Biochemist: One tyrosine on the target, an archaeal DUF5678 domain-containing protein, hydrogen-bonds to the backbone of a loop in the starting minibinder.

The target is: MASCIIDEKTALNQLKSYGKNTSWCNNNERKIREEYGGKYIAVYGGKCIDSDDDVDKLYEKLRNQNIDVRKVLVKYIPPSNLIWIL

The starting design is: QSKGEELLEQMVAYMKRTGQIPIGRAIIRIIASVLKKQEPKSPDELVEKAKKLLRDNGVEVDDDIEVHLAMARDLYKVMSRDELLELFINYLAQ

A model of the two together, with the target as the first chain:
């Protein structure tokens, strides 16, 4: 029973998938900040597949698209230096 | 409410604030797996064994994972192996 709840193999596979999506974010950091500053983004298959200002709404949109959210990297993108603009 | 429960609430709040709920839950599973198989002698050893498990399985330990591991380390400073394992299993079962 405890072994089923822990499920080490699934956890390892999820974290491997996140590593691929994290690499995409790192390689595209400037583009992501410019386009998605102040939002949560969803990254899957090496691209941003959705975004929203509200993390709960983002997850709801992913579930409505029948996306397994365990395979998706969700990340908050801090706003650009808006104080410098003002 | 125990100290361990307070720290778990902080861990969950961090996951919610960052949008990293699936990552955080996956790290909790990795820590629970280590605790189920072993009794690390210290919080630092718990983290090192978890990192070894991750790296041996092709998972890169990035800054996000390090934060989740650090919070689990803090829990092991105030809870026994059996207490922390039970706490994490109960959380995961929700």
């Amino acid at each position: 029973m405890a072994s089923c709840i822990i499920d080490e193999k699934t956890a390892l596979n999820q974290l491997k998938s996140y590593g691929k999506n994290t690499s995409w974010c790192n390689n595209n950091e400037r583009k992501i900040r410019e386009e998605y500053g102040g939002k949560y983004i969803a990254v899957y298959g090496g691209k941003c597949i959705d975004s929203d200002d509200d993390v709960d709404k983002l997850y709801e949109k992913l579930r409505n698209q029948n996306i397994d959210v365990r395979k998706v990297l969700v990340k908050y993108i801090p706003p650009s230096n808006l104080i410098w603009i003002l | 409410q125990s100290k361990g429960e307070e720290l778990l609430e902080q861990m969950v709040a961090y996951m919610k604030r960052t949008g990293q709920i699936p990552i955080g839950r996956a790290i909790i599973r990795i820590i629970a797996s280590v605790l189920k198989k072993q009794e690390p002698k210290s919080p630092d050893e718990l983290v090192e064994k978890a990192k070894k498990l991750l790296r041996d399985n092709g998972v890169e330990v990035d800054d996000d994972i390090e934060v989740h591991l650090a919070m689990a380390r803090d829990l092991y400073k105030v809870m026994s192996r059996d207490e922390l394992l039970e706490l994490f299993i109960n959380y995961l079962a929700q």

What surrounds that tyrosine?

Structural biologist: That is target Tyr59, which meets binder Gly19. Just beyond the loop, the binder's second helix lies along target Ile6, Ala11, Leu12, Leu15 and Tyr18. Every structure and outcome here is computed, and none is measured.

Biochemist: What does I23Q do, early in that helix?

Structural biologist: Predicted affinity rises, and this variant becomes the incumbent, the design that further mutations build on. Both isoleucine and glutamine rest against target Tyr18, so the contacts alone don't explain the gain.

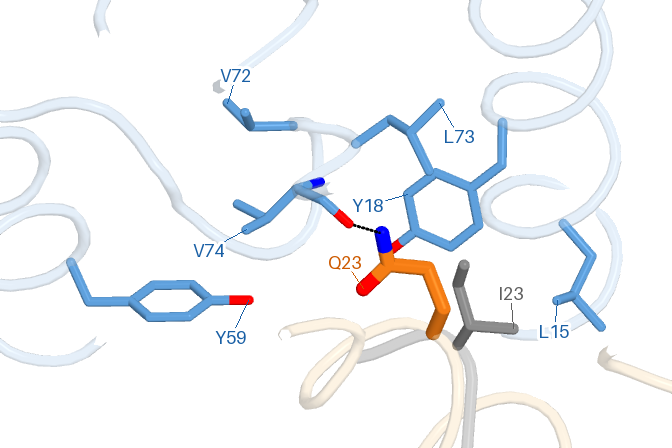
I23Q near target Leu15, Tyr18 and Val74, with the old side chain gray, the new one orange and target residues blue. These views use one predicted model apiece and draw its polar contacts as dashes; a bond that most other predictions lack is treated as absent in the text.

Biochemist: And Q23D at the same position?

Structural biologist: Predicted affinity falls sharply. Aspartate leaves target Tyr18 and only grazes Gln14. The binder shifts, losing Gly19's hydrogen bond and Pro22's packing against target Tyr59 and Arg70. A short, charged side chain probably fits poorly here.

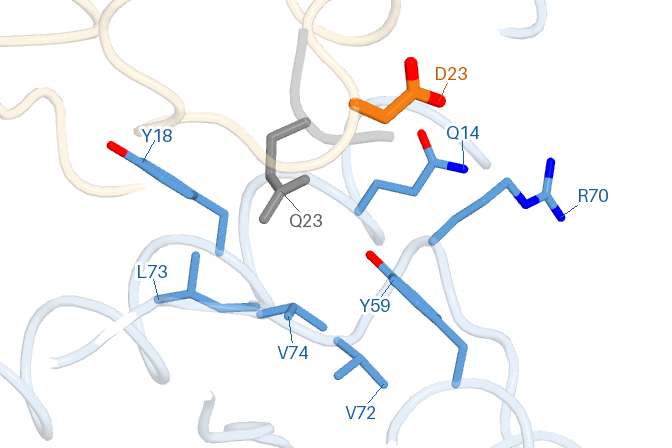
Q23D with target Gln14, Tyr18, Tyr59 and Arg70.

Biochemist: What about L85M, in the fifth helix?

Structural biologist: Predicted affinity hardly moves, so leucine stays. It only brushes target Ile6, and methionine finds no lasting partner, suggesting a peripheral position.

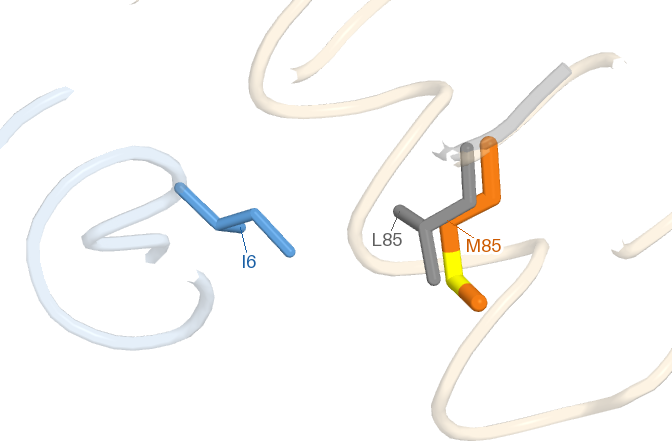
L85M beside target Ile6.

Biochemist: How does N57L fare in the third helix?

Structural biologist: It is predicted to destabilize the complex. Both side chains lie against target Leu12, leaving the cause unclear. A hydrophobic neighbor evidently doesn't guarantee that a hydrophobic replacement helps.

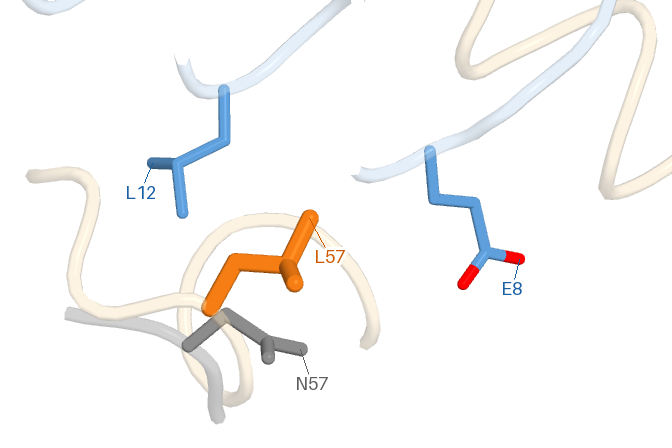
N57L near target Glu8 and Leu12, with the old binder overlaid on the new pose.

Biochemist: Back in the second helix, what about Q23E?

Structural biologist: Predicted affinity decreases, and Gln23 stays. Glutamate still reaches target Tyr18, but binder Pro22 loses target Arg70. Since glutamate is about glutamine's size, charge is the likely problem: a carboxylate is costly to shield from water. Aspartate's shorter reach may compound that cost.

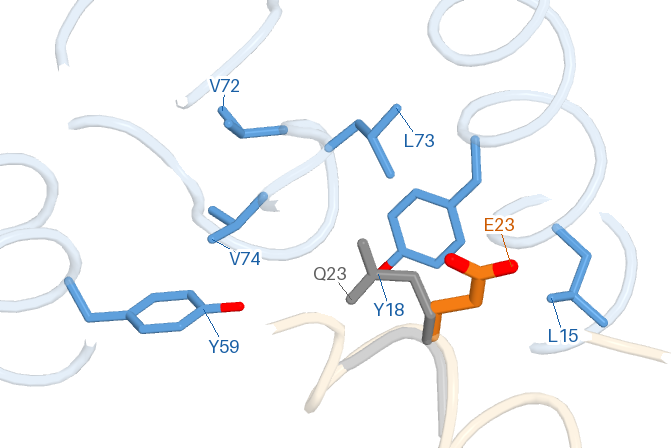
Q23E among target Leu15, Tyr18, Leu73 and Val74.

Biochemist: And A93M, near the end of the fifth helix?

Structural biologist: It leaves predicted affinity about level and isn't kept. Methionine settles against target Ile5, which alanine only skims, but the added contact brings no evident benefit.

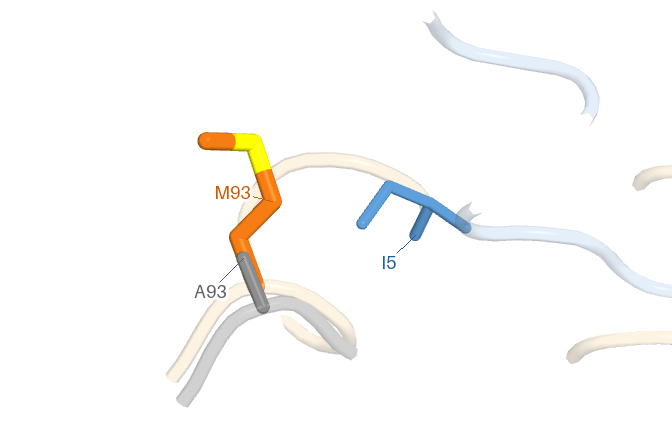
A93M beside target Ile5.

Biochemist: What happens with K36A, late in the second helix?

Structural biologist: Predicted affinity holds steady, and the incumbent stands. Lysine lightly touches target Ala2, Ser3 and Ile6, while alanine grazes only Ile6. Such glancing contacts seem to contribute little.

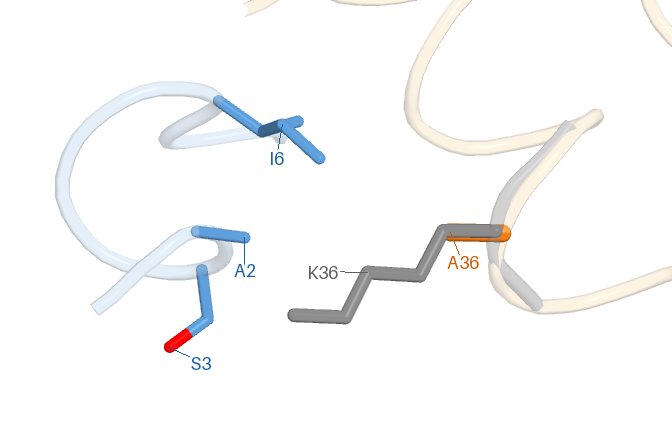
K36A with target Ala2, Ser3 and Ile6.

Biochemist: What about a charge near the binder's end, A93D?

Structural biologist: There is no appreciable change in predicted affinity. Aspartate makes fuller contact with target Ile5, and binder Pro22 gains a backbone hydrogen bond to target Gln14, yet the incumbent stays.

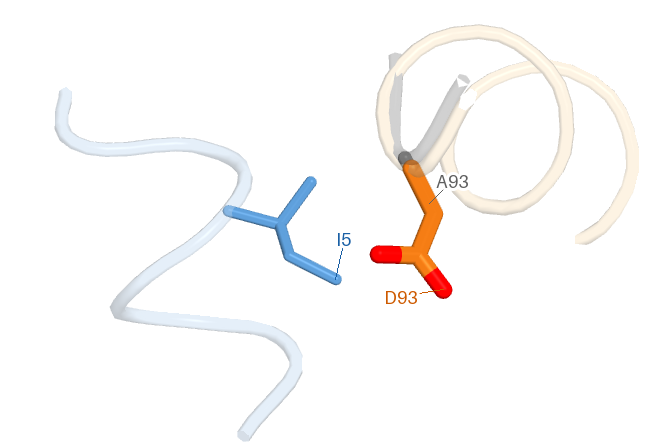
A93D next to target Ile5.

Biochemist: And a branched side chain there, A93V?

Structural biologist: Predicted affinity is again similar. Valine also leans on target Ile5, so nonpolar and charged side chains alike reach it without improving on alanine.

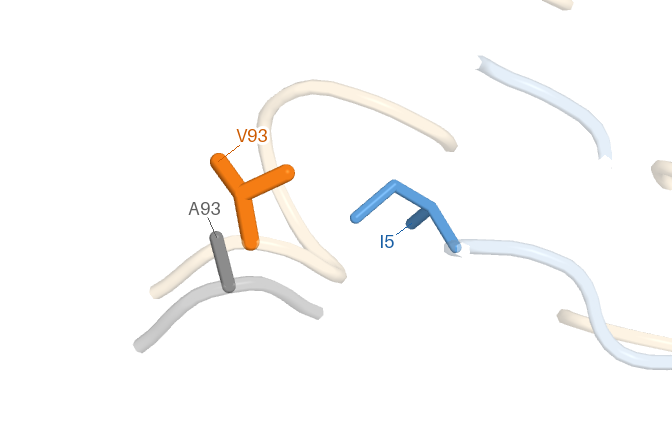
A93V with target Ile5.

Biochemist: What does P22V do near the start of the second helix?

Structural biologist: The complex is predicted to be about as stable, so proline remains. Proline touches target Tyr59, Val69 and Arg70, whereas valine retains only Tyr59. The contacts don't show why that loss is tolerated.

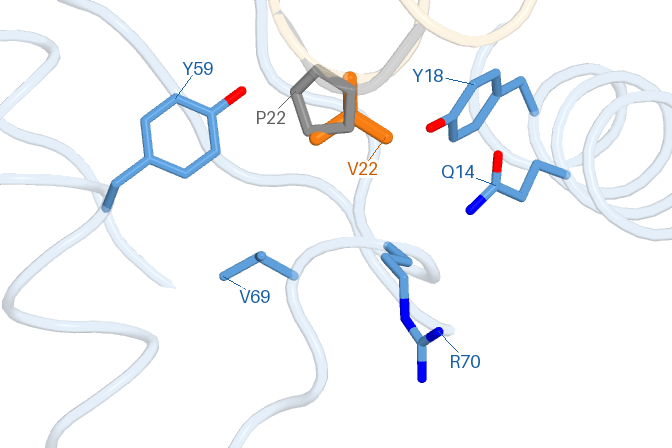
P22V near target Tyr59, Val69 and Arg70.

Biochemist: And G19D, in the preceding loop?

Structural biologist: Predicted affinity falls. The backbone hydrogen bond to target Tyr59 disappears, as do binder Arg17's bond to target Tyr40 and binder Pro22's packing against Tyr59. Glycine allows backbone shapes that other residues resist, and this loop may need one.

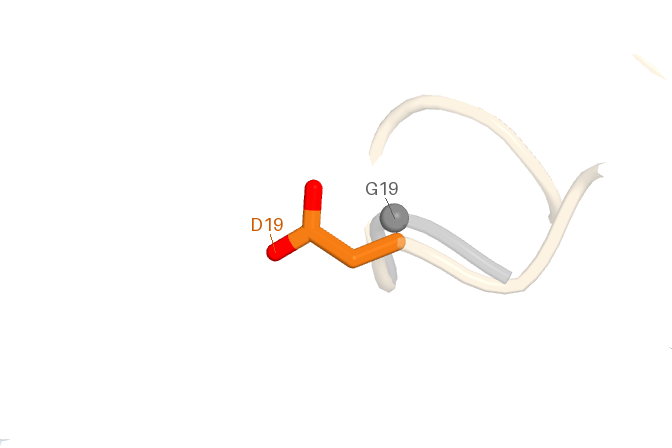
G19D with the old binder overlaid on the new pose and no target residue close enough to draw.

Biochemist: What comes of I89A in the fifth helix?

Structural biologist: Predicted affinity is essentially unchanged, and isoleucine stays. Its faint contacts with target Ala2 and Ile5 vanish. Binder Arg29 also loses its hydrogen bond to the Ile5 backbone and its packing against Ile6, and binder Pro22 leaves target Arg70. Why this costs so little is unclear.

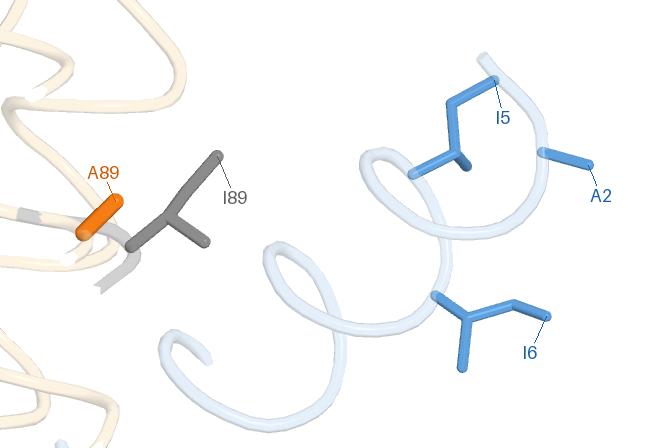
I89A with target Ala2, Ile5 and Ile6.

Biochemist: How about I30N, midway along the second helix?

Structural biologist: It is predicted to destabilize the complex severely. Isoleucine sits against target Ala11 and Leu12, but with asparagine the binder can't be placed reliably, so its new contacts are unknown. Presumably this nonpolar patch offers an amide little in exchange for the water it sheds.

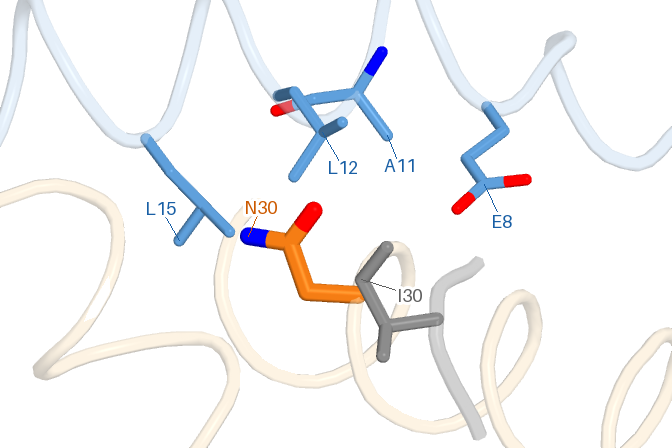
I30N with target Glu8, Ala11, Leu12 and Leu15.

Biochemist: And K37L, farther along?

Structural biologist: Predicted affinity stays about the same, so lysine is retained. Its salt bridge with target Glu8 gives way to a slight touch from leucine. Salt bridges often net little when water competes for the charges, which may apply here.

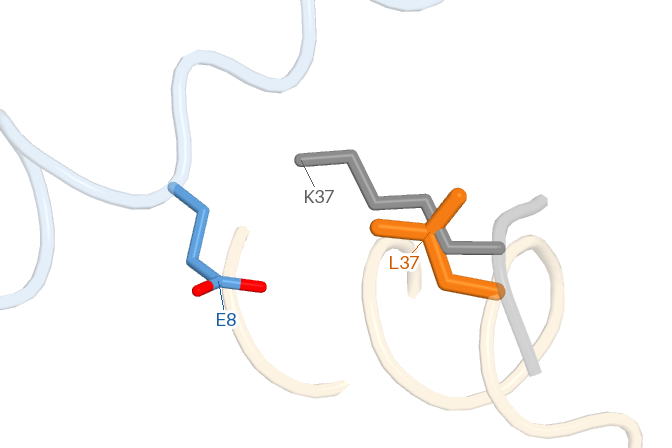
K37L beside target Glu8.

Biochemist: What does K16R do in the binder's first helix?

Structural biologist: Predicted affinity increases, and Arg16 joins Gln23 in the incumbent. Lysine only skims target Tyr40 and Val55, whereas arginine forms a salt bridge with Asp56 and a backbone hydrogen bond to Tyr40. Binder Pro22 also gains a backbone bond to target Gln14. Arginine's longer reach and broad charged tip plausibly suit Asp56 better.

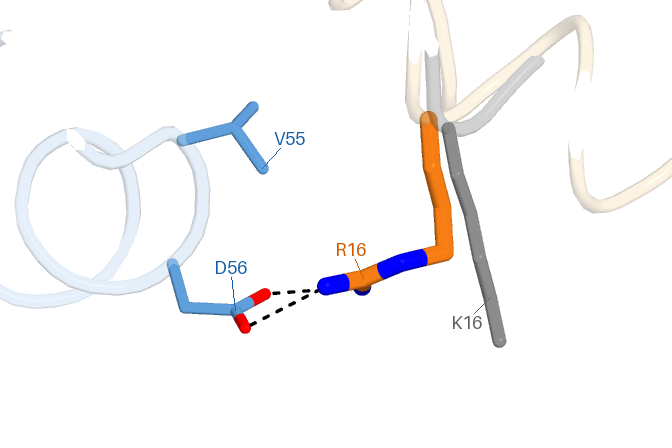
K16R with target Val55 and Asp56.

Biochemist: On that background, what about I89V?

Structural biologist: Little changes in predicted affinity, and valine isn't adopted. Packing moves from target Ala2 to Ile5 and Ile6. Together with the alanine variant, this suggests that side-chain size matters little here.

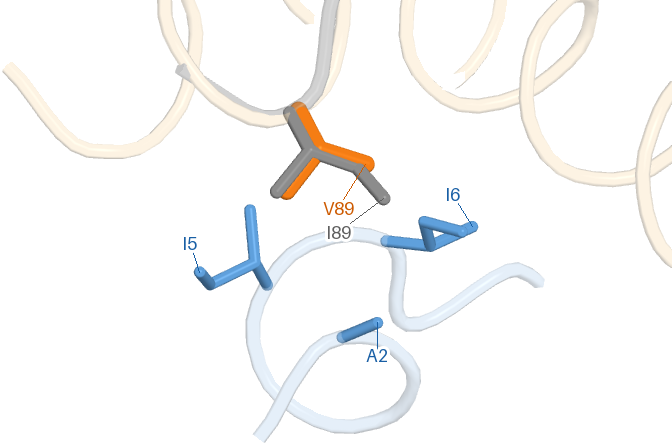
I89V near target Ala2, Ile5 and Ile6.

Biochemist: And Q20N, in the loop beside Gly19?

Structural biologist: Predicted affinity falls steeply. Both amides lightly touch target Tyr59, Val74 and Lys75, with asparagine also brushing Leu73. Binder Ala26 gains target Gln14, while binder Pro22 loses target Arg70. These small changes hardly explain so large a drop, though the shorter side chain might alter the loop's shape.

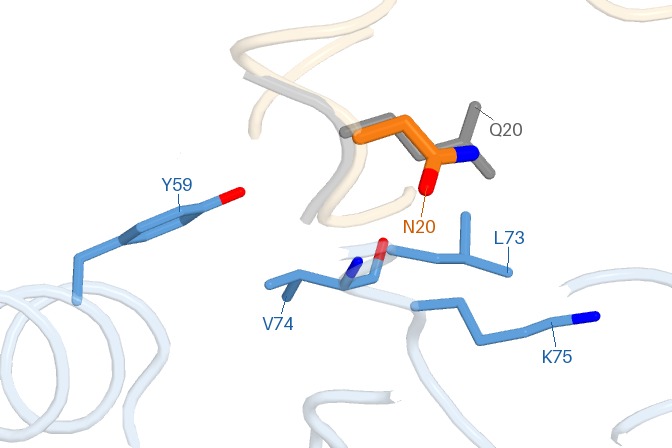
Q20N with target Tyr59, Leu73, Val74 and Lys75.

Biochemist: What about A93S, back in the fifth helix?

Structural biologist: The mutation is neutral for predicted affinity and isn't carried forward. Serine, like alanine, scarcely reaches target Ile5, consistent with a tolerant position at the interface's edge.

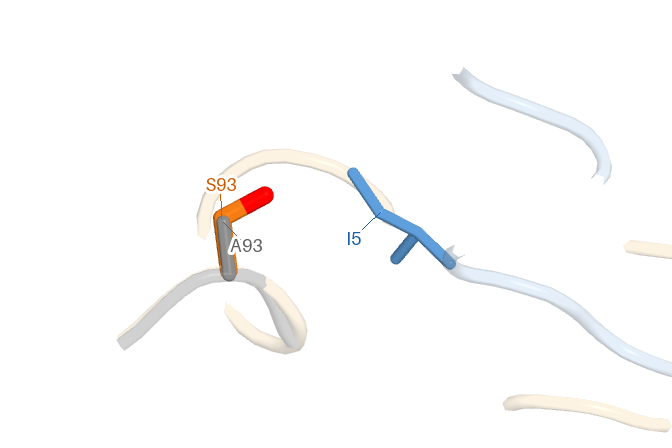
A93S beside target Ile5.

Biochemist: And P22Q, in the second helix?

Structural biologist: It is predicted to stabilize the complex and enters the incumbent. Glutamine keeps proline's packing against target Tyr59, Val69 and Arg70, though the backbone bond to Gln14 goes. Binder Gln23 now meets target Leu73 and hydrogen-bonds to the Val74 backbone, and binder Arg29 bonds to the target's Ile6 backbone. Glutamine may let the helix settle while preserving contacts that valine loses, although the valine variant also lacks Arg16.

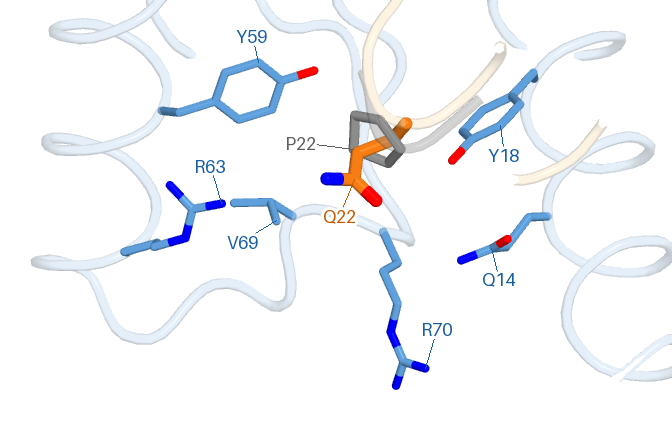
P22Q with target Gln14, Tyr59, Val69 and Arg70.

Biochemist: Which design is best overall?

Structural biologist: K16R+P22Q+I23Q, with predicted affinity far above the starting design's and a confidently modelled interface.

Its sequence is: QSKGEELLEQMVAYMRRTGQIQQGRAIIRIIASVLKKQEPKSPDELVEKAKKLLRDNGVEVDDDIEVHLAMARDLYKVMSRDELLELFINYLAQ

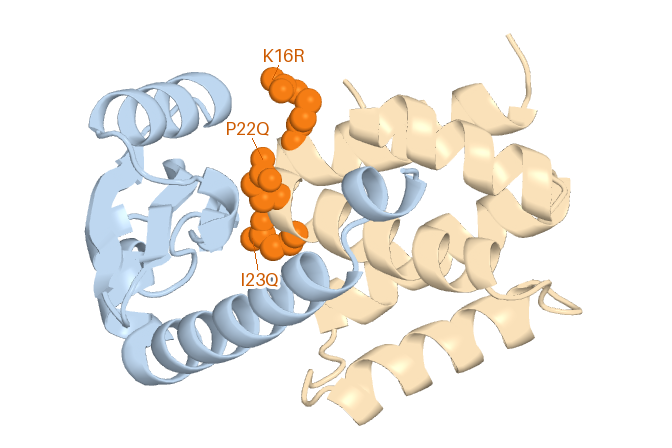
The whole K16R+P22Q+I23Q complex, with the target pale blue, the binder pale orange and the changed side chains as orange spheres.

Biochemist: So what does this target want from a binder?

Structural biologist: The predictions favor a helix with a nonpolar middle, where binder Ala26, Ile27 and Ile30 cover target Ala11, Leu12 and Leu15. At its start they favor long, neutral amides: Gln22 against target Tyr59, Val69 and Arg70, and Gln23 against target Tyr18 and the Val74 backbone. Ahead of that, they prefer Gly19 and Gln20 in the loop, and Arg16 facing target Asp56.

Binder positions 36, 37, 85, 89 and 93 tolerate the mutations tried, without predicted gain. The changes to avoid, by these predictions, are an acidic residue at 23, aspartate at 19, leucine at 57, and asparagine at either 20 or 30.